The target was the sporulation inhibitor of replication protein SirA, from Terrilactibacillus.

Target sequence: MSCYRGWVSLRQYIIYLIEEEISKHYFGKERKLYEFFLEAKLDHQPRMKQLIQKQMDYIVRPISYSEISKTLQRHCRCLSHANMFTLNCSKGTSSAKIMIKDKEIKLLSKGHYDAEATFLEILRQYDKHFFAIDYISHQFGWLNPIKDAYYITQ

Starting minibinder: MRVFSGGLPFRYRGRRYYLALPRKSAILMTLLHLNLLKLAEKTGSEERARKADEIYDAYFNGELVTIDDEELEVIRSALKKNEVPFEIVELA

Structure prediction before any mutation:
Amino acid sequence: MSCYRGWVSLRQYIIYLIEEEISKHYFGKERKLYEFFLEAKLDHQPRMKQLIQKQMDYIVRPISYSEISKTLQRHCRCLSHANMFTLNCSKGTSSAKIMIKDKEIKLLSKGHYDAEATFLEILRQYDKHFFAIDYISHQFGWLNPIKDAYYITQ
Amino acid sequence: MRVFSGGLPFRYRGRRYYLALPRKSAILMTLLHLNLLKLAEKTGSEERARKADEIYDAYFNGELVTIDDEELEVIRSALKKNEVPFEIVELA
Repeated sequence: MSCYRGWVSLRQYIIYLIEEEISKHYFGKERKLYEFFLEAKLDHQPRMKQLIQKQMDYIVRPISYSEISKTLQRHCRCLSHANMFTLNCSKGTSSAKIMIKDKEIKLLSKGHYDAEATFLEILRQYDKHFFAIDYISHQFGWLNPIKDAYYITQ
Repeated sequence: MRVFSGGLPFRYRGRRYYLALPRKSAILMTLLHLNLLKLAEKTGSEERARKADEIYDAYFNGELVTIDDEELEVIRSALKKNEVPFEIVELA
């Protein structure tokens, strides 16, 4: 039996830390940013991969493992194993795993939303420019969705 | 296999052209969009920033867009610098 089959009801988010200037340009235009990441995931020829990497380096900030690790452990009682942190809440009815990589965070969540919400709030407080994607349900958005006052002129 | 299977119709100096790209691609249009936004920042022009969005949207909608000298040079330069094959063909 495959590992994926045991995760059928699992929610999965890929979370990027976006450069501030880029966040400013794409706020209110999240679909453009999502379409970029969606296509960037695909299998590409080497020259296109090089272009994608240059664009990723421009759009996405590196994530400090040491700072995120300290922040996670300061704000919740999560279990650490390598680059993964696990949180179980509500007597085991809510669980989440967060994996920290250099340019992305992967968040896996099962059951109720308490554990996932705890991790997401810690990230939101740490930096306002995290962009989260659920590629399966095609949902995406900023962890901090506070609008600037200028949206009325659209 | 086609070398060019996606592109952008545009008007430049009163004539119609087609920017032929290897395929219809959010990657390629993000490259152009970011470079047009840099032009807008360098010139302090909110109008150029709105035009960058218009060019992006026209590409995916298949709509004709008007492009000026500076915008066309930014587009050509971005494609050449990143070794993206392209052609610009005048339409009848």

Every structure and binding outcome described here was computed, not measured.

In the first design, the binder swaps Leu37Met and Lys81Ala left predicted binding about the same. In helix 1, methionine lay against the target's His25 just as leucine had, while position 81 in helix 3 had no lasting target contact either way. The starting binder remained the baseline.

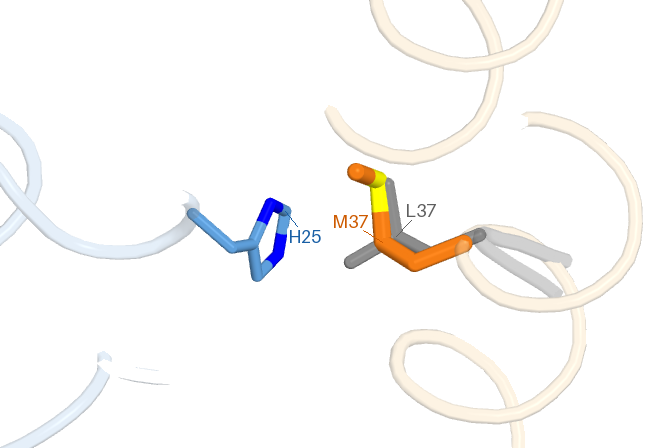
Leu37Met beside the target's His25, with the old side chain gray, the new one orange and the target residue blue. In every panel, a dashed line is a polar contact in that particular model; some don't hold up in repeat predictions, and the text doesn't count them.

The prediction for Leu34Met with Leu37Val was weaker binding, so neither was kept. Both helix 1 positions retained their target partners, Tyr58 and Ile59 for position 34 and His25 for position 37. A more flexible methionine or a shorter valine may have fitted those surfaces less snugly.

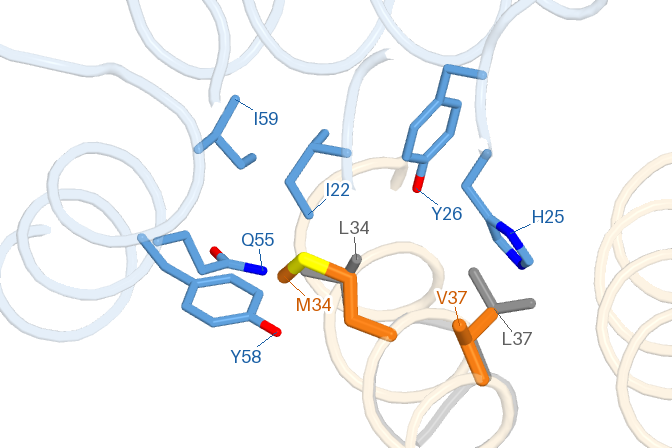
Leu34Met and Leu37Val near the target's His25, Tyr58 and Ile59.

Under Met29Ala and Leu37Met, the modelled interface became stronger, and this design became the baseline. Met37 still rested on the target's His25, and position 29 in helix 1 had no steady contact before or after. Elsewhere, binder Ala26 gained packing against target Glu39, and binder Asn82 a hydrogen bond to target Lys54. Since Leu37Met had brought no gain in its earlier pairing, Met29Ala may have helped indirectly.

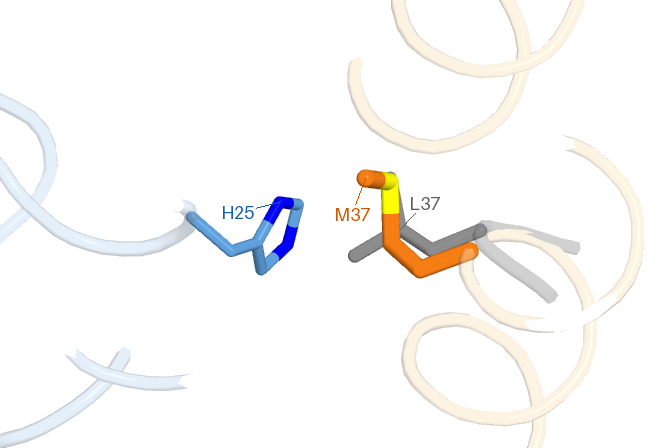
Leu37Met next to the target's His25.

The Ser25Lys and Ala26Asn design's predicted engagement with the target faded sharply. In the loop before helix 1, serine had hydrogen-bonded to target Glu39, which lysine only grazed despite its opposite charge. Asn26 kept a backbone hydrogen bond to Glu39 but shifted its packing toward target Phe36. Binder Ile27 lost contact with Phe36, and binder Arg23 lost its bonds to target Glu39 and His44, suggesting that the larger side chains disturbed their neighbors.

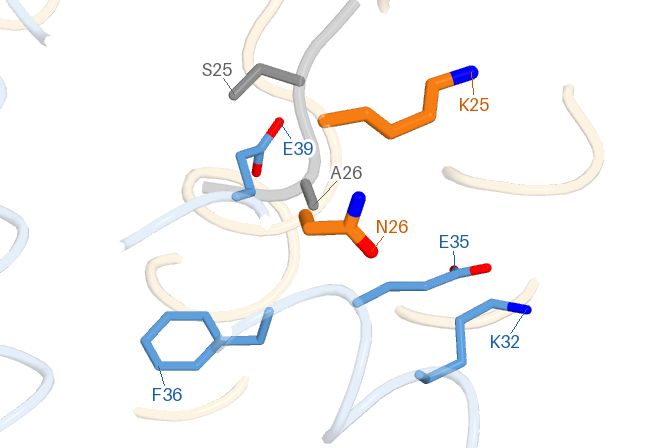
Ser25Lys and Ala26Asn near the target's Glu35, Phe36 and Glu39.

In this binder, Ile27His with Tyr56Lys greatly reduced predicted binding. Ile27 in helix 1 had nestled among the target's Phe36, Glu39, Ala40, Met48, Leu51 and Ile52, while Tyr56 in helix 2 had lain against target Lys32. The design could not be placed reliably, so its contacts were unknown. A polar ring in a largely hydrophobic pocket and a lysine facing another lysine were both plausible causes.

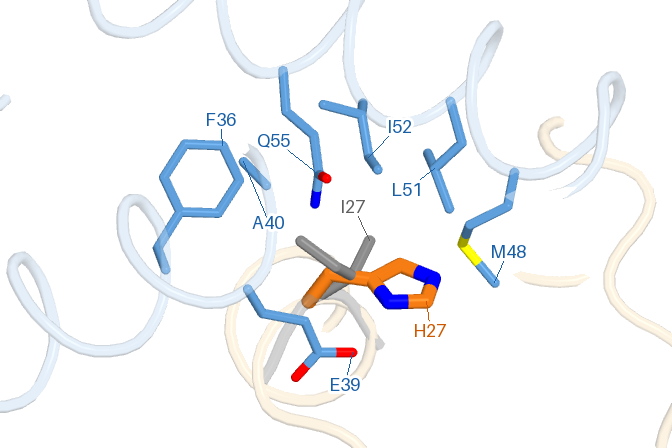
Ile27His, laid onto the earlier design's pose, among the target's Phe36, Met48, Leu51 and Ile52.

Met37Phe with Ile55Val was expected to strengthen binding, and both swaps entered the baseline. Phenylalanine took over the contact with target His25, where a flat aromatic ring of this size may suit the histidine ring. Position 55 in helix 2 made no regular contact, though an indirect contribution remained possible. The gain came despite lost hydrogen bonds from binder His33 to target Tyr26 and from binder Asn82 to target Lys54.

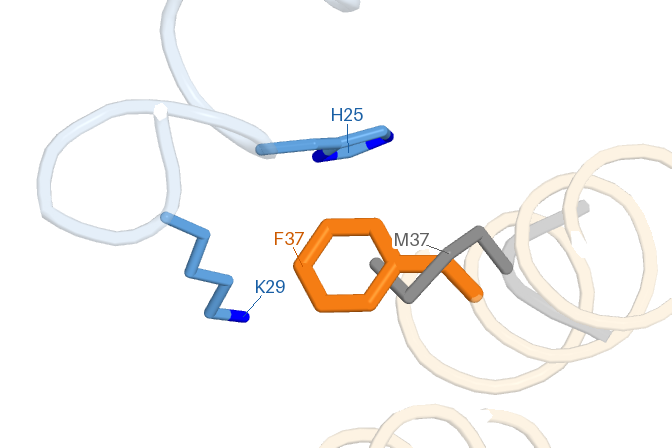
Met37Phe beside the target's His25 and Lys29.

Under Leu31Phe and Phe37Met, the computed interface became much weaker. Position 31 in helix 1 still touched target Leu51, and position 37 still touched target His25, so the contacts alone did not explain the drop. Phe31 may have been too bulky, adding to any cost of giving up the ring at 37.

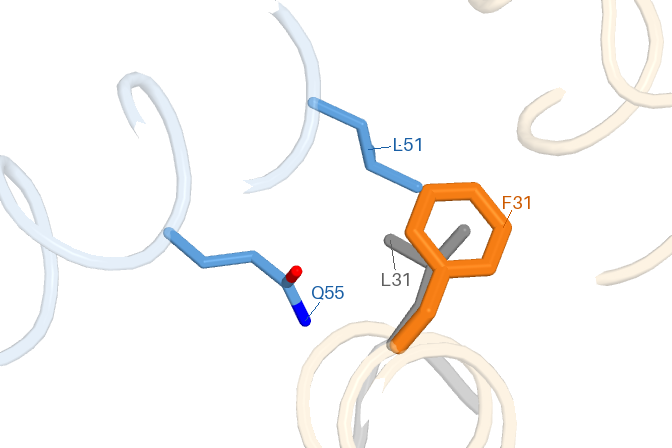
Leu31Phe near the target's Leu51 and Gln55.

With Ile27Ala and Phe37Leu, predicted engagement faded. Alanine hydrogen-bonded through its backbone to the target's Glu39 and Gln55, but its packing in the pocket shrank to Ile52 alone. Leu37 stayed on target His25. An underfilled pocket probably contributed, as might the missing ring.

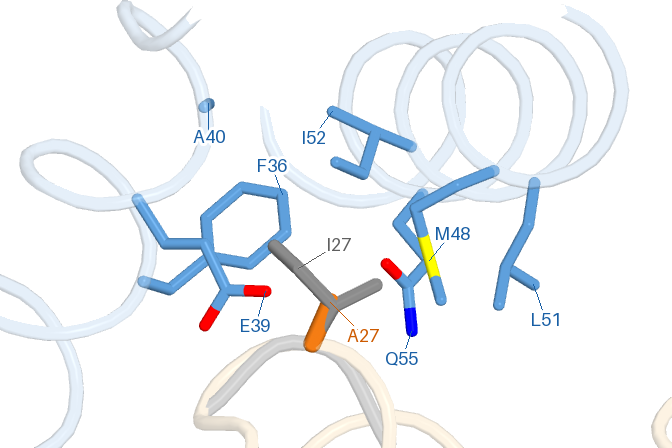
Ile27Ala among the target's Phe36, Glu39, Ile52 and Gln55.

Tyr56Asp with Glu83Lys reduced modelled binding severely. Asp56 stayed against target Lys32 and even formed a salt bridge with it, while loop position 83 only brushed target Arg47 before and after. Binder Arg23 lost its hydrogen bond to target His44. The salt bridge may have been a poor trade for tyrosine's broad surface, or Lys83 may have been repelled by Arg47.

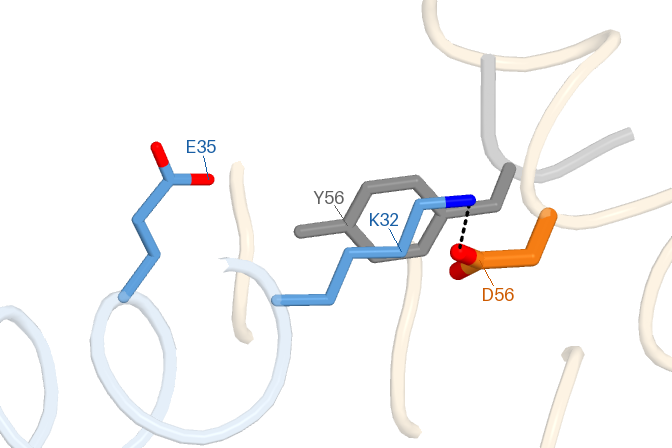
Tyr56Asp beside the target's Lys32 and Glu35.

The prediction for Ile27Leu with Glu41Phe was far weaker binding. Leucine kept most of the pocket contacts but no longer reached target Leu51. Farther along helix 1, Phe41 packed against target Glu21, removing a close pairing of negative charges. Leucine's different branching, or a hydrophobic ring beside a charged group, may have outweighed that relief.

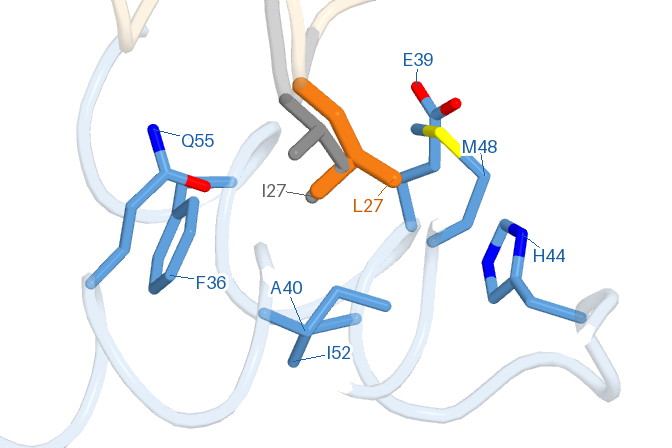
Ile27Leu among the target's Phe36, Glu39, Met48 and Ile52.

Under Leu34Ile and Phe37Ala, the modelled interface became weaker. Ile34 met the target's Tyr26, Tyr58 and Ile59, as leucine did in the baseline, and Ala37 still touched target His25. With the partners unchanged, the loss may have reflected the altered shape at 34 or the much smaller surface at 37.

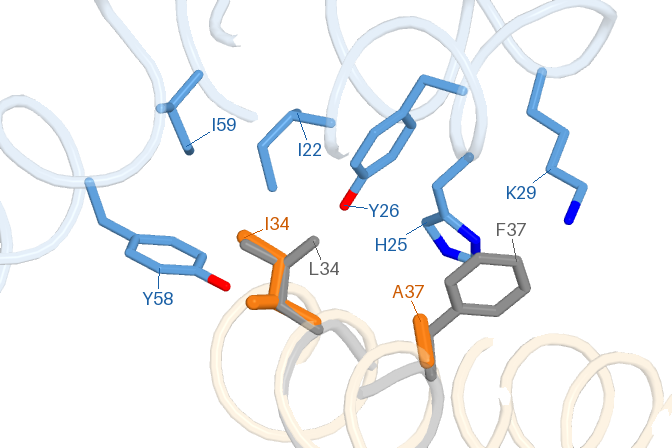
Leu34Ile and Phe37Ala near the target's His25, Tyr26, Tyr58 and Ile59.

The Ile27Val and Phe37Leu design's engagement was predicted to fade. Valine, branched like isoleucine but a carbon shorter, lost the target's Phe36 and Ala40, while Leu37 remained on target His25. Incomplete filling of the pocket was again a reasonable inference, though it could not be separated from the loss of Phe37.

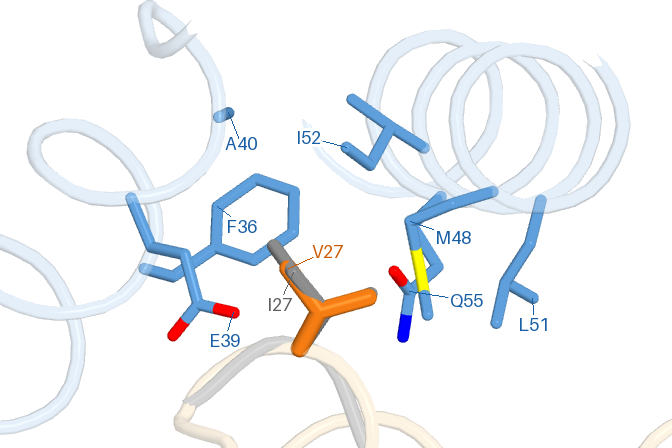
Ile27Val among the target's Phe36, Ala40, Met48 and Ile52.

In this binder, Leu34Tyr with Asn82His cut predicted binding steeply. Leu34 had fitted against the target's Tyr26, Tyr58 and Ile59, and Asn82 in helix 3 against target Leu51. No trustworthy bound arrangement emerged, so crowding by either larger ring was only a conjecture.

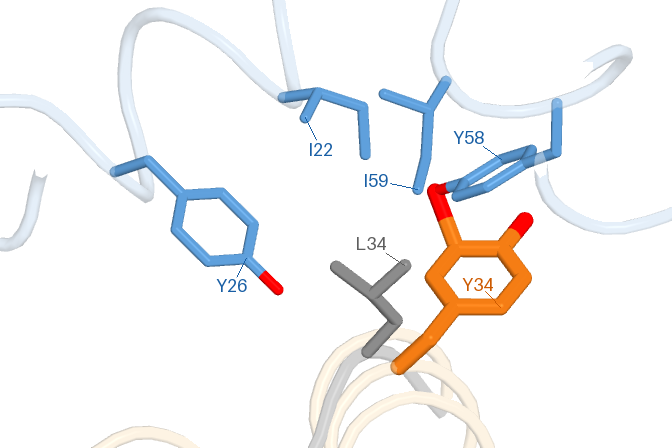
Leu34Tyr near the target's Ile22, Tyr26, Tyr58 and Ile59.

Arg23Ile with Leu28Met was expected to weaken binding. Loop position 23 exchanged a hydrogen bond to target His44 for packing against target Met48. Met28 in helix 1 also reached Met48, whereas leucine had merely skimmed target Leu51. Binder Ala26 lost its backbone hydrogen bond to target Glu39, and the added hydrophobic contact apparently failed to repay the polar losses.

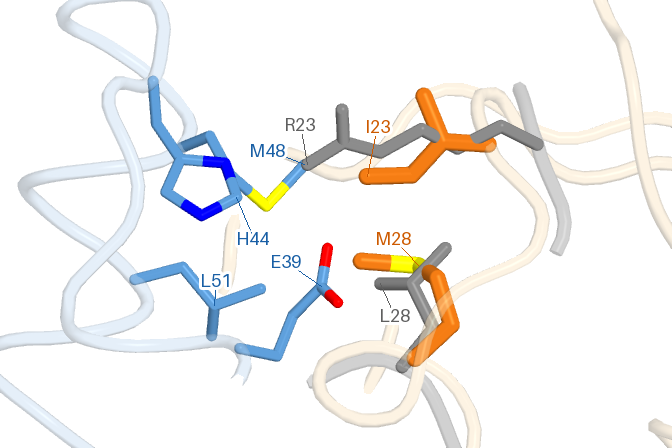
Arg23Ile and Leu28Met near the target's Glu39, His44, Met48 and Leu51.

Under Leu34Val and Phe37Trp, the computed interface became far weaker. The shorter valine kept only target Tyr58, losing Tyr26 and Ile59. Tryptophan stayed against target His25 and added a hydrogen bond to it, and binder His33 regained its hydrogen bond to target Tyr26. Thinner packing at 34, or an oversized ring at 37, may have cost more than those bonds supplied.

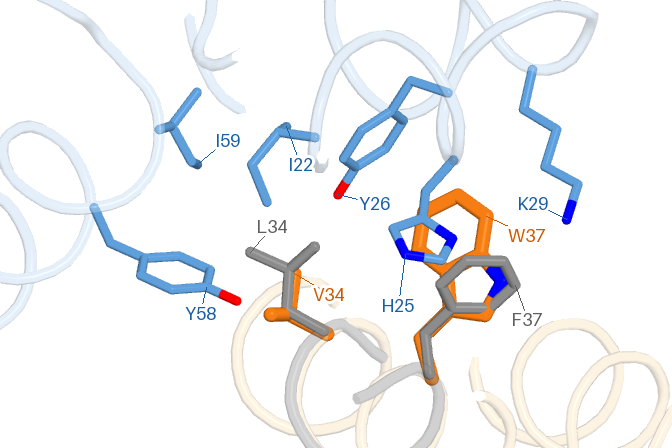
Leu34Val and Phe37Trp near the target's His25, Tyr26, Tyr58 and Ile59.

With Leu28Ile and Glu46Ala, predicted engagement intensified, and both swaps joined the baseline. Position 28 gave up its faint contact with target Leu51, position 46 in helix 2 had no stable contact either way, and binder Arg23 lost its hydrogen bond to target His44. These contacts did not explain the gain, which may have arisen within the binder's own fold.

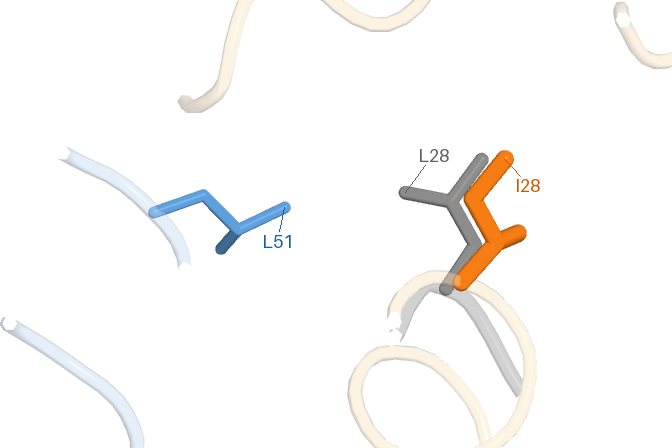
Leu28Ile near the target's Leu51.

In this binder, Arg23Phe with Ile27Val greatly reduced modelled binding, and the baseline stood. Phe23 lay against the target's Gln45, Arg47 and Met48 but forfeited arginine's salt bridge to target Glu39, while Val27 lost touch with target Ala40. Both the missing charge pair and a looser pocket may have mattered.

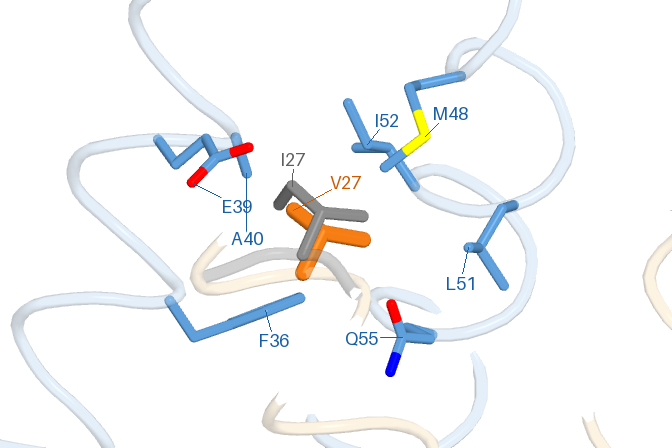
Ile27Val among the target's Phe36, Glu39, Ala40, Met48 and Ile52.

The best design overall carried Leu28Ile, Met29Ala, Leu37Phe, Glu46Ala and Ile55Val, and was predicted to bind far better than the starting binder.

Final sequence: MRVFSGGLPFRYRGRRYYLALPRKSAIIATLLHLNLFKLAEKTGSAERARKADEVYDAYFNGELVTIDDEELEVIRSALKKNEVPFEIVELA

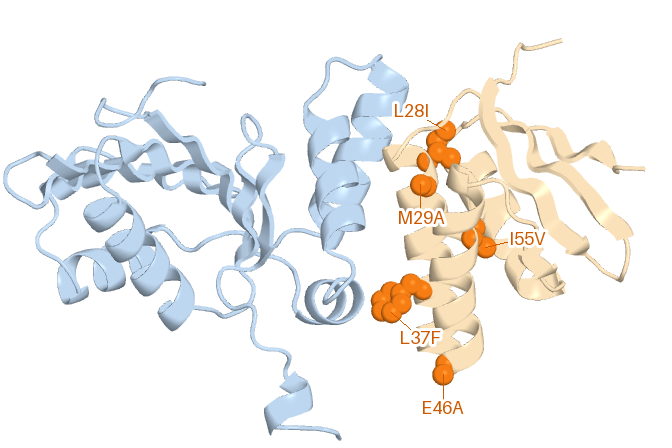
The final complex, with the target pale blue, the binder pale orange and the side chains that differ from the start as orange spheres.

The predictions favored a binder whose helix 1 presented closely fitted hydrophobic side chains: isoleucine at 27 in the pocket around target Phe36, Met48 and Ile52, leucine at 31 against target Leu51, leucine at 34 against target Tyr26, Tyr58 and Ile59, and phenylalanine at 37 against target His25. Around that core, they favored binder Arg23, Ser25 and a small Ala26 holding target Glu39. In helix 2, Tyr56 and Asp57 met target Lys32 and Asp53 met target Lys29, although the aspartates were never varied.

They disfavored designs that shrank, reshaped or added polarity at 27, put rings at 31 or 34, shortened 34, or traded the bonds to target Glu39 for extra bulk. A new hydrogen bond or salt bridge did not guarantee improvement, and every gain included a swap with little or no target contact. Because swaps always came in pairs, these preferences for single positions remained inferences.